# A nanobody interface on a Leucobacter pentapeptide repeat protein

The starting nanobody lies across a helix, a strand and the N-terminal loop of its target, a pentapeptide repeat-containing protein from Leucobacter sp. OH1287.

Target: MSMEKLTRSQVKYMVARARSEKRLVLFQDVDLSGVNLENLDLRKVTFRRVKLYDTVFNRSDLRNATFMDCDLTRANFSFVDARNIHIRWCVFDPERWRVSDTCRLGSCER

Starting nanobody: DVQLQASGGGSVQAGGSLRLSCVASQNVSRFYFSGWYRQVPGSQRERVALIFDDDTTYAGSVEGRFTISRDNAKNSIYLQMNNLKPEDSAVYYCRAYLEGFYWGQGTQVTVSS

Predicted starting complex, target first:
Amino acid sequence: MSMEKLTRSQVKYMVARARSEKRLVLFQDVDLSGVNLENLDLRKVTFRRVKLYDTVFNRSDLRNATFMDCDLTRANFSFVDARNIHIRWCVFDPERWRVSDTCRLGSCER
Amino acid sequence: DVQLQASGGGSVQAGGSLRLSCVASQNVSRFYFSGWYRQVPGSQRERVALIFDDDTTYAGSVEGRFTISRDNAKNSIYLQMNNLKPEDSAVYYCRAYLEGFYWGQGTQVTVSS
Repeated sequence: MSMEKLTRSQVKYMVARARSEKRLVLFQDVDLSGVNLENLDLRKVTFRRVKLYDTVFNRSDLRNATFMDCDLTRANFSFVDARNIHIRWCVFDPERWRVSDTCRLGSCER
Repeated sequence: DVQLQASGGGSVQAGGSLRLSCVASQNVSRFYFSGWYRQVPGSQRERVALIFDDDTTYAGSVEGRFTISRDNAKNSIYLQMNNLKPEDSAVYYCRAYLEGFYWGQGTQVTVSS
């Protein structure tokens, strides 16, 4: 069964609405592959079991964001603010692992 | 925790209409998106219609014939199916997303030629 594919506009709406309702911003079991998520405030957003293949995060604020069990293969994190980012049990491209103060290439299993 | 109860299936002649209903245990206005999916035995479930906030989308095979809607007062999501064809025969499921996905039980639609 394929995951529901979301658009940039849908992601922005879900983030804004969760914050206005003071709820955790959580994306779970959705497909964001190839989605342009650059220049967004994604602080404290959690991605759990999300397809993030080829997703573009360039210049986004990812402080205190969490990625769990995600496919981050070919995801682009250029110029992100990654302070306190948490990446656990994710798949990603070793050659593009300039990500996170808390996670080095090959150490995301914990 | 969300429970969804789908109903309204049945048998109908080609060209006929049916309306499916999905009653939720939570306010349907809280869902980020809701949809209807269908499954023919031996195949994967396919999306038929989706409503995200007030935006609707449809599978090409049903566009112009099916209409998804939401009634907050009745806590329900509907699928109005017009001009039904034999290839529309399937088990139909409603689905909703809040903090994750929830599925309703299926309701059978059978369209005879």

CDR1 and CDR2 meet the target's helix around Y13, M14 and R17, while CDR3 reaches target Q28, D29 and V30. Framework residues Y37 and R47 hold target E4 through a hydrogen bond and a salt bridge. Numbering is sequential along each chain, without an antibody scheme.

All structures here are computer models, and their effects on binding are predicted rather than measured. Each trial makes two swaps in the parent, the best design so far.

## Aromatic side chains across the three loops

Trial 1 combines F33->N in CDR1 with F101->T in CDR3 and ranks lower than the parent. Binder F33 packs against target E4 and L6, and binder F101 against target E4, D29 and V30. The smaller, polar replacements yield no reliable pose, so it is unclear which lost ring matters.

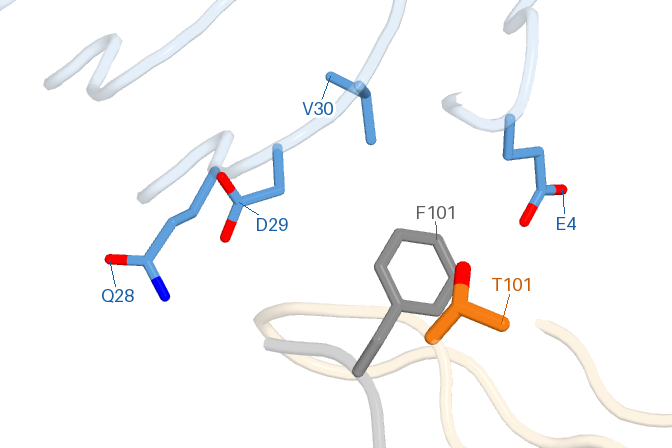
F101->T near target E4, D29 and V30, with the old side chain gray, the new one orange and target residues blue. Dashes in these pictures mark polar contacts in a single prediction; the discussion ignores those that don't recur across predictions.

In trial 2, Y32->Q with Y97->V gives a poorer predicted binder. Binder Y32 rests on target M14 and R17 and hydrogen-bonds to R23, while binder Y97 contacts target M14 and V30 and bonds to the Q28 backbone. The variant cannot be placed with confidence, perhaps because M14 loses both rings.

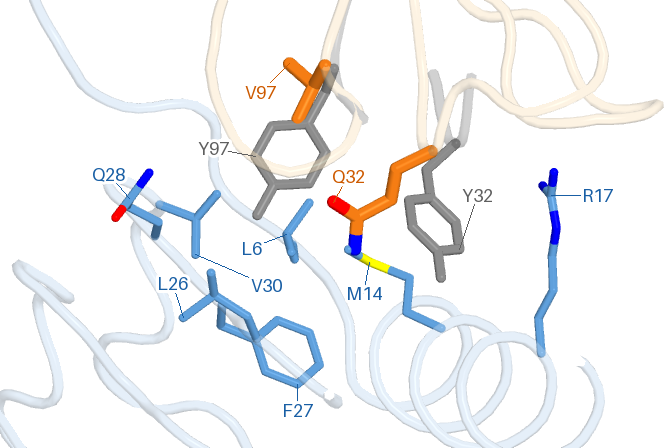
Y32->Q and Y97->V near target M14, R17 and Q28, with the variant laid onto the parent's pose.

Trial 3 pairs Y32->Q with E99->M and is predicted to impair binding. The pose is again uncertain. Binder E99 bonds to target Q28 through its backbone, which methionine could also do, so suspicion falls on the lost tyrosine, though neither swap is isolated.

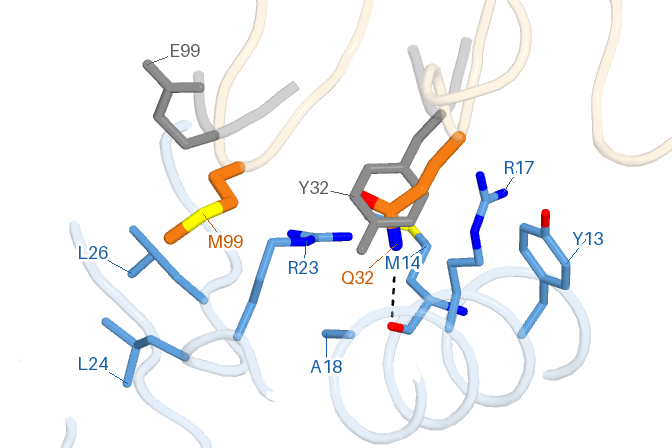
Y32->Q and E99->M near target M14, R17 and R23.

With F31->Y and F101->D, trial 4 ranks about level with the parent. Binder residue 31, previously just grazing target R17, gains a backbone hydrogen bond to it, while D101 makes no lasting contact. Binder E99 forms a salt bridge with target R23 and R47 packs on target E4, although F33 leaves target L6. The gains may offset the lost packing.

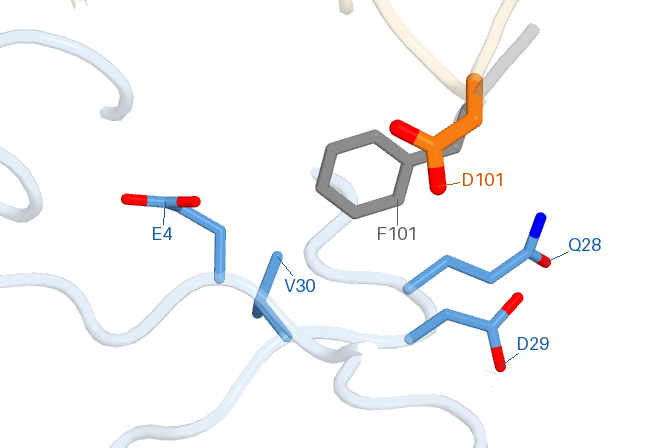
F101->D near target E4, D29 and V30.

The predicted effect of trial 5, F52->Y in CDR2 with Y97->N, is negative. Binder F52 lies along target Q10, Y13 and M14, and no dependable pose shows how its added hydroxyl would fit. Asparagine at 97 is probably too short to reproduce tyrosine's contacts.

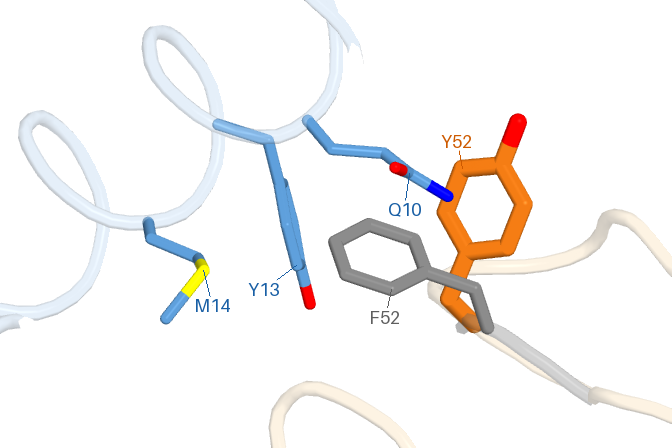
F52->Y near target Q10, Y13 and M14.

Trial 6, F33->Y with Y97->F, is less likely to bind, by the model. Both rings remain, yet the pose is unresolved. Phenylalanine lacks the hydroxyl that binder Y97 offers the target's Q28 backbone, and a new hydroxyl at 33 may fit poorly beside target L6.

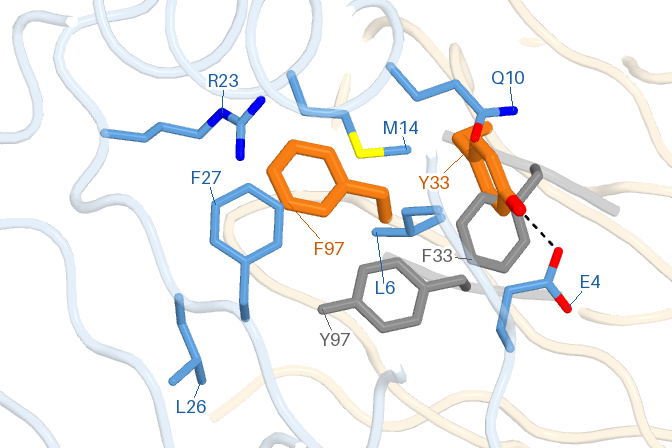
Y97->F and F33->Y near target E4, L6 and M14.

Y97->R and G100->N, in trial 7, also rank lower, with no trustworthy pose. Arginine can donate hydrogen bonds, but puts a charge where tyrosine meets nonpolar target M14 and V30. Binder G100 only brushes target Q28, so its replacement's role is unclear.

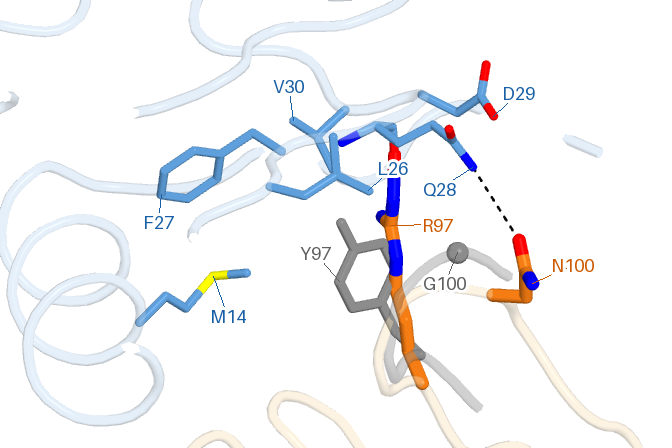
Y97->R and G100->N near target M14, Q28 and V30.

## CDR3 and the target's exposed backbone

Trial 8 introduces E99->Y and F101->Y, is a far better predicted binder, and becomes the parent. Binder Y99 keeps the backbone bond to target Q28, and adds packing on L26 and a hydrogen bond to the L24 backbone. Binder Y101 gives up packing on target E4 and V30 but stays against D29 and bonds to the backbones of E4 and D29. Tyrosine seems suited to both sites because its ring packs while its hydroxyl reaches the main chain.

Elsewhere, binder L50 meets target E4, R95 bonds to the target's S2 backbone, and F52 trades target M14 for L6. Binder Y32 loses its bond to target R23.

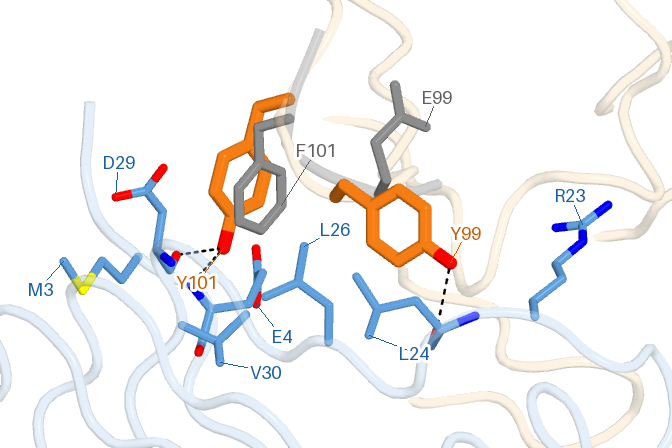
F101->Y and E99->Y near target E4, L24, L26 and D29.

Trial 9, F33->H with F52->T, ranks far below this new parent. Both phenylalanines pack on target L6, with F33 also against E4 and F52 against Q10. No convincing pose emerges, which suggests that this patch needs nonpolar cover from at least one of them.

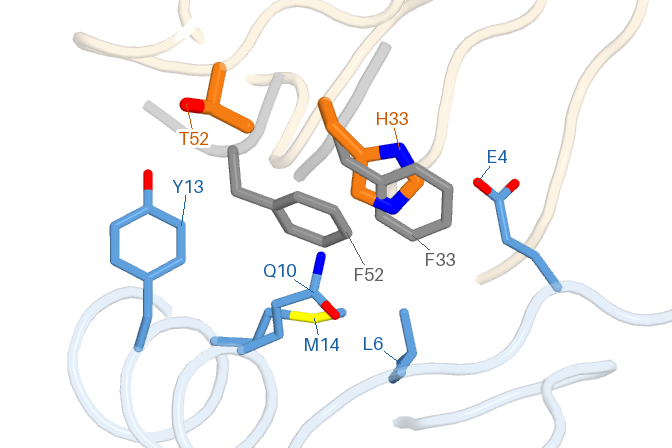
F52->T and F33->H near target E4, L6 and Q10.

For trial 10, S29->R with Y99->V, the predicted effect is negative. Binder residue 29 keeps its backbone bond to target R17. Binder V99 retains target L26 and Q28 but cannot bond to L24. Binder Y32 regains target R23 and F52 regains M14, while F33 and F52 both leave target L6. The lost contacts may contribute, as may the added positive charge near target R17.

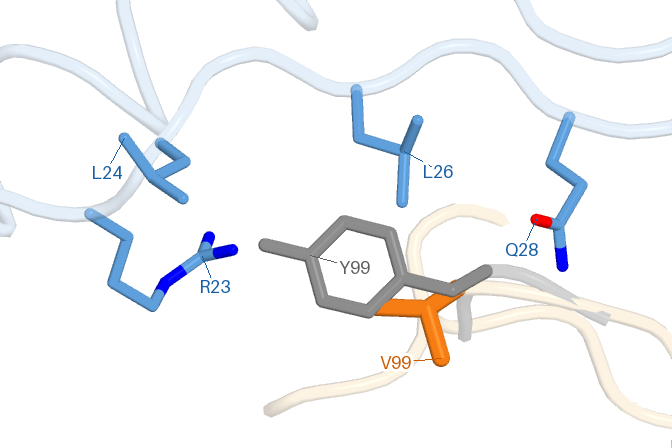
Y99->V near target L24, L26 and Q28.

Trial 11 makes R30->E and Y99->D, leaving predicted binding essentially unchanged. Binder D99 loses target L24 and L26, keeping only the backbone bond to Q28, and F52 moves from target L6 to M14. In CDR1, binder R30 sits near the like charge of target R23, whereas E30 forms a salt bridge with it, plausibly compensating for the missing tyrosine.

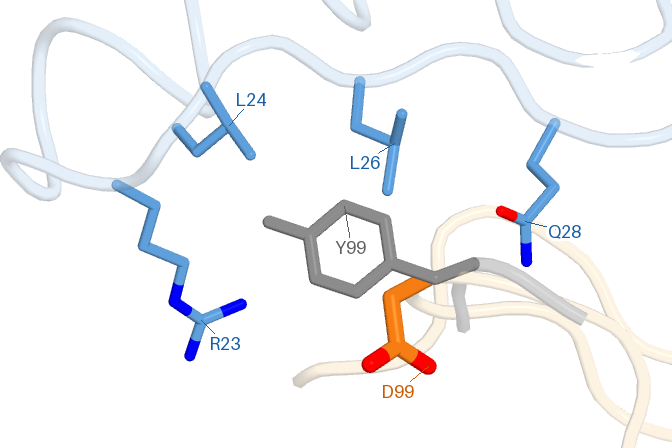
Y99->D near target R23, L24, L26 and Q28.

## The helix face and its neighboring loops

In trial 12, D53->E with Y97->I is predicted to impair binding severely. Glutamate lengthens the binder's CDR2 side chain against target Y13. Isoleucine is hydrophobic but has neither tyrosine's reach nor a hydroxyl for target Q28, a plausible reason that no firm pose is found.

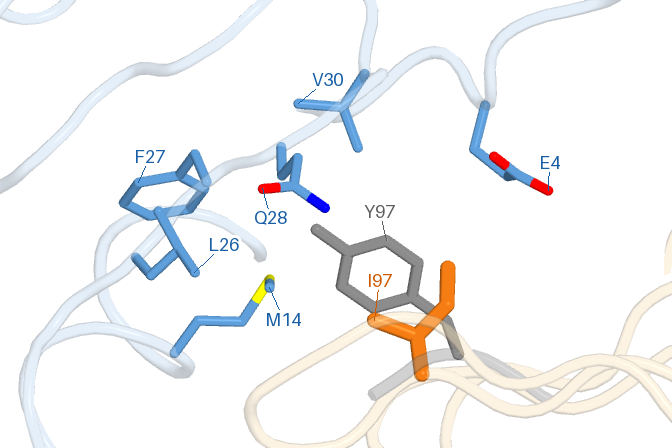
Y97->I near target M14, Q28 and V30.

Y32->V and F52->T make trial 13 much less likely to bind, by the model. Binder Y32 covers target M14 and R17, and F52 covers target L6 and Q10. Short, branched side chains probably cannot span this surface, though the uncertain pose leaves their contacts unknown.

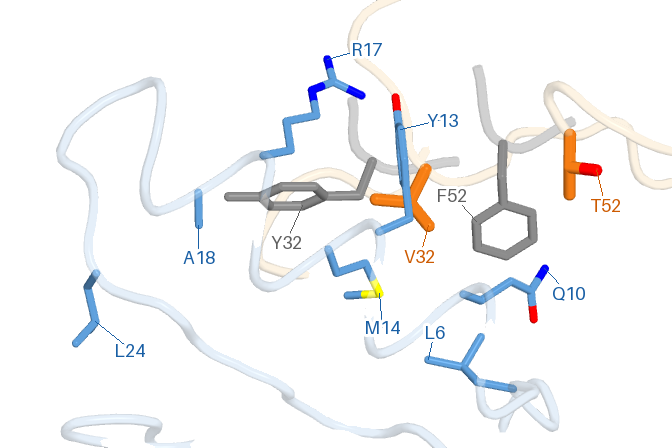
Y32->V and F52->T near target L6, Q10, M14 and R17.

Trial 14 joins D53->G to Y101->F and ranks much lower. Glycine at 53 all but gives up aspartate's packing on target Y13. Binder F101 packs on target E4, D29 and V30 but cannot make tyrosine's backbone-directed bonds. Binder L50 and R95 lose target E4 and S2, respectively, and F52 slips from target L6 to M14. The missing hydroxyl is a likely cause, though it is not tested alone.

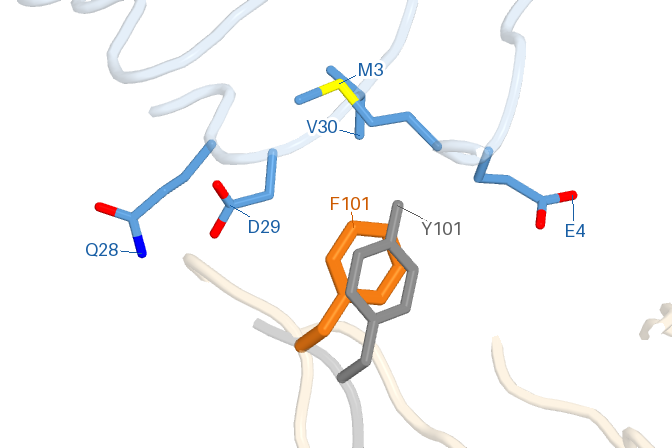
Y101->F near target E4, D29 and V30.

Trial 15, L50->Y with F52->W, ranks about the same as the parent. Binder Y50 still packs on target E4, and W52 spreads over target Q10, Y13 and M14 but leaves L6. Binder Y32 replaces D53 against target Y13, and Y99 bonds to target R23. However, binder S29 and F31 lose their backbone bonds to target R17, which binder R30 now approaches with a like charge. The larger rings appear merely to redistribute contacts.

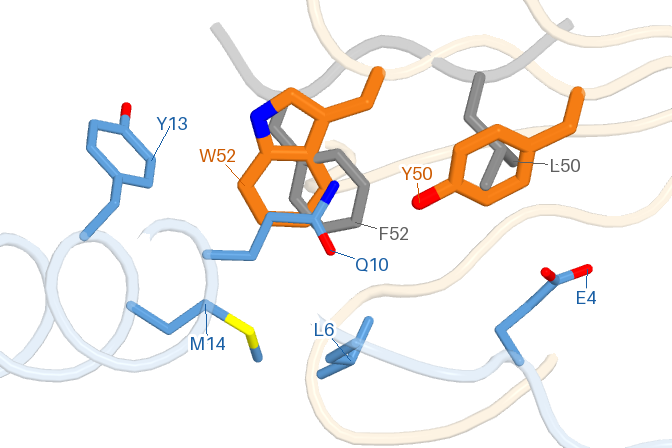
F52->W and L50->Y near target E4, Q10, Y13 and M14.

Trial 16, D53->G with G100->Q, is predicted to improve binding, and both swaps are carried forward. Binder G53 scarcely reaches target Y13, while Q100 adds only a glancing contact with target Q28. Binder F52 gains target M14 as Y97 loses it. These contacts do not explain the gain, but the tolerance of G53 here points further toward Y101->F as the liability in trial 14.

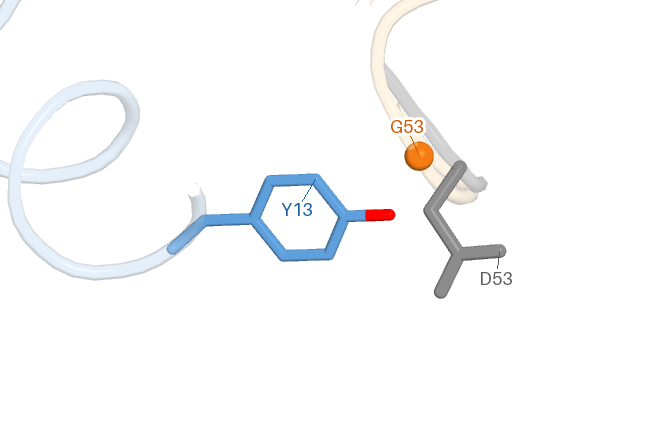
D53->G beside target Y13.

S29->D with F31->L, in trial 17, gives a far poorer predicted binder. Binder D29 keeps the backbone bond to target R17, but L31 loses the one F31 makes, and the pose shifts. Binder Y32 moves from target M14 and R17 to Y13, F33 moves from target E4 to Q10, and R30 nears the like-charged target R17. The original residues may help shape CDR1 against the helix.

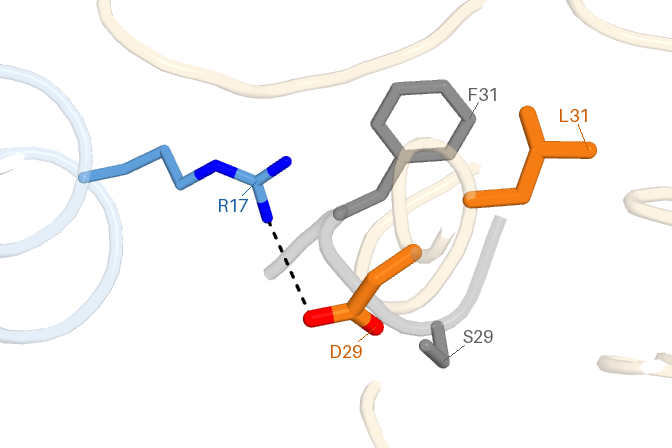
S29->D and F31->L near target R17, with the parent laid onto the new pose.

## What the target asks of a binder

The best design comes from trial 16 and carries D53->G, E99->Y, G100->Q and F101->Y. It ranks far above the start, with a confidently modelled interface.

Final nanobody: DVQLQASGGGSVQAGGSLRLSCVASQNVSRFYFSGWYRQVPGSQRERVALIFGDDTTYAGSVEGRFTISRDNAKNSIYLQMNNLKPEDSAVYYCRAYLYQYYWGQGTQVTVSS

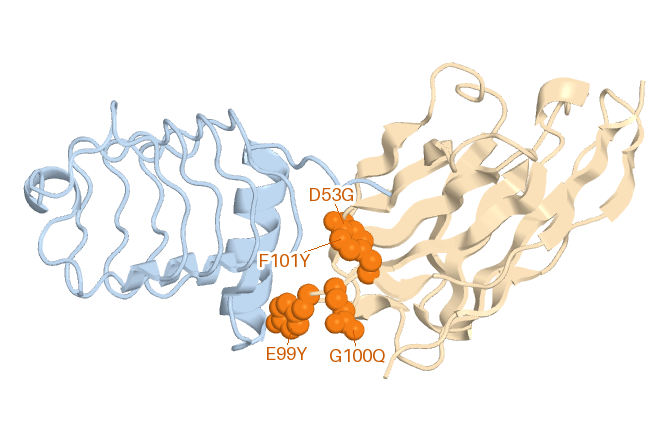
The final complex, with the target pale blue, the binder pale orange and side chains changed from the start as orange spheres.

Since swaps come in pairs, individual preferences are inferences. The predictions favor tyrosines at binder positions 97, 99 and 101, combining packing with hydrogen bonds to the target backbone at Q28, L24, and E4 and D29, respectively. Every variant replacing Y97 ranks lower, whereas Y99 can give way to aspartate when glutamate at 30 pairs with target R23.

The helix favors aromatic cover from binder Y32 and from phenylalanine, or possibly tryptophan, at 52, along with CDR1 backbone bonds to target R17. Target E4 is best left enclosed by binder F33, Y37, R47 and R95, the arginines balancing its charge. Position 53 needs no side chain. The predictions argue against small or more polar replacements at 32, 33 and 52, removing the hydroxyl at 97 or 101, and changes that shift CDR1 along the helix.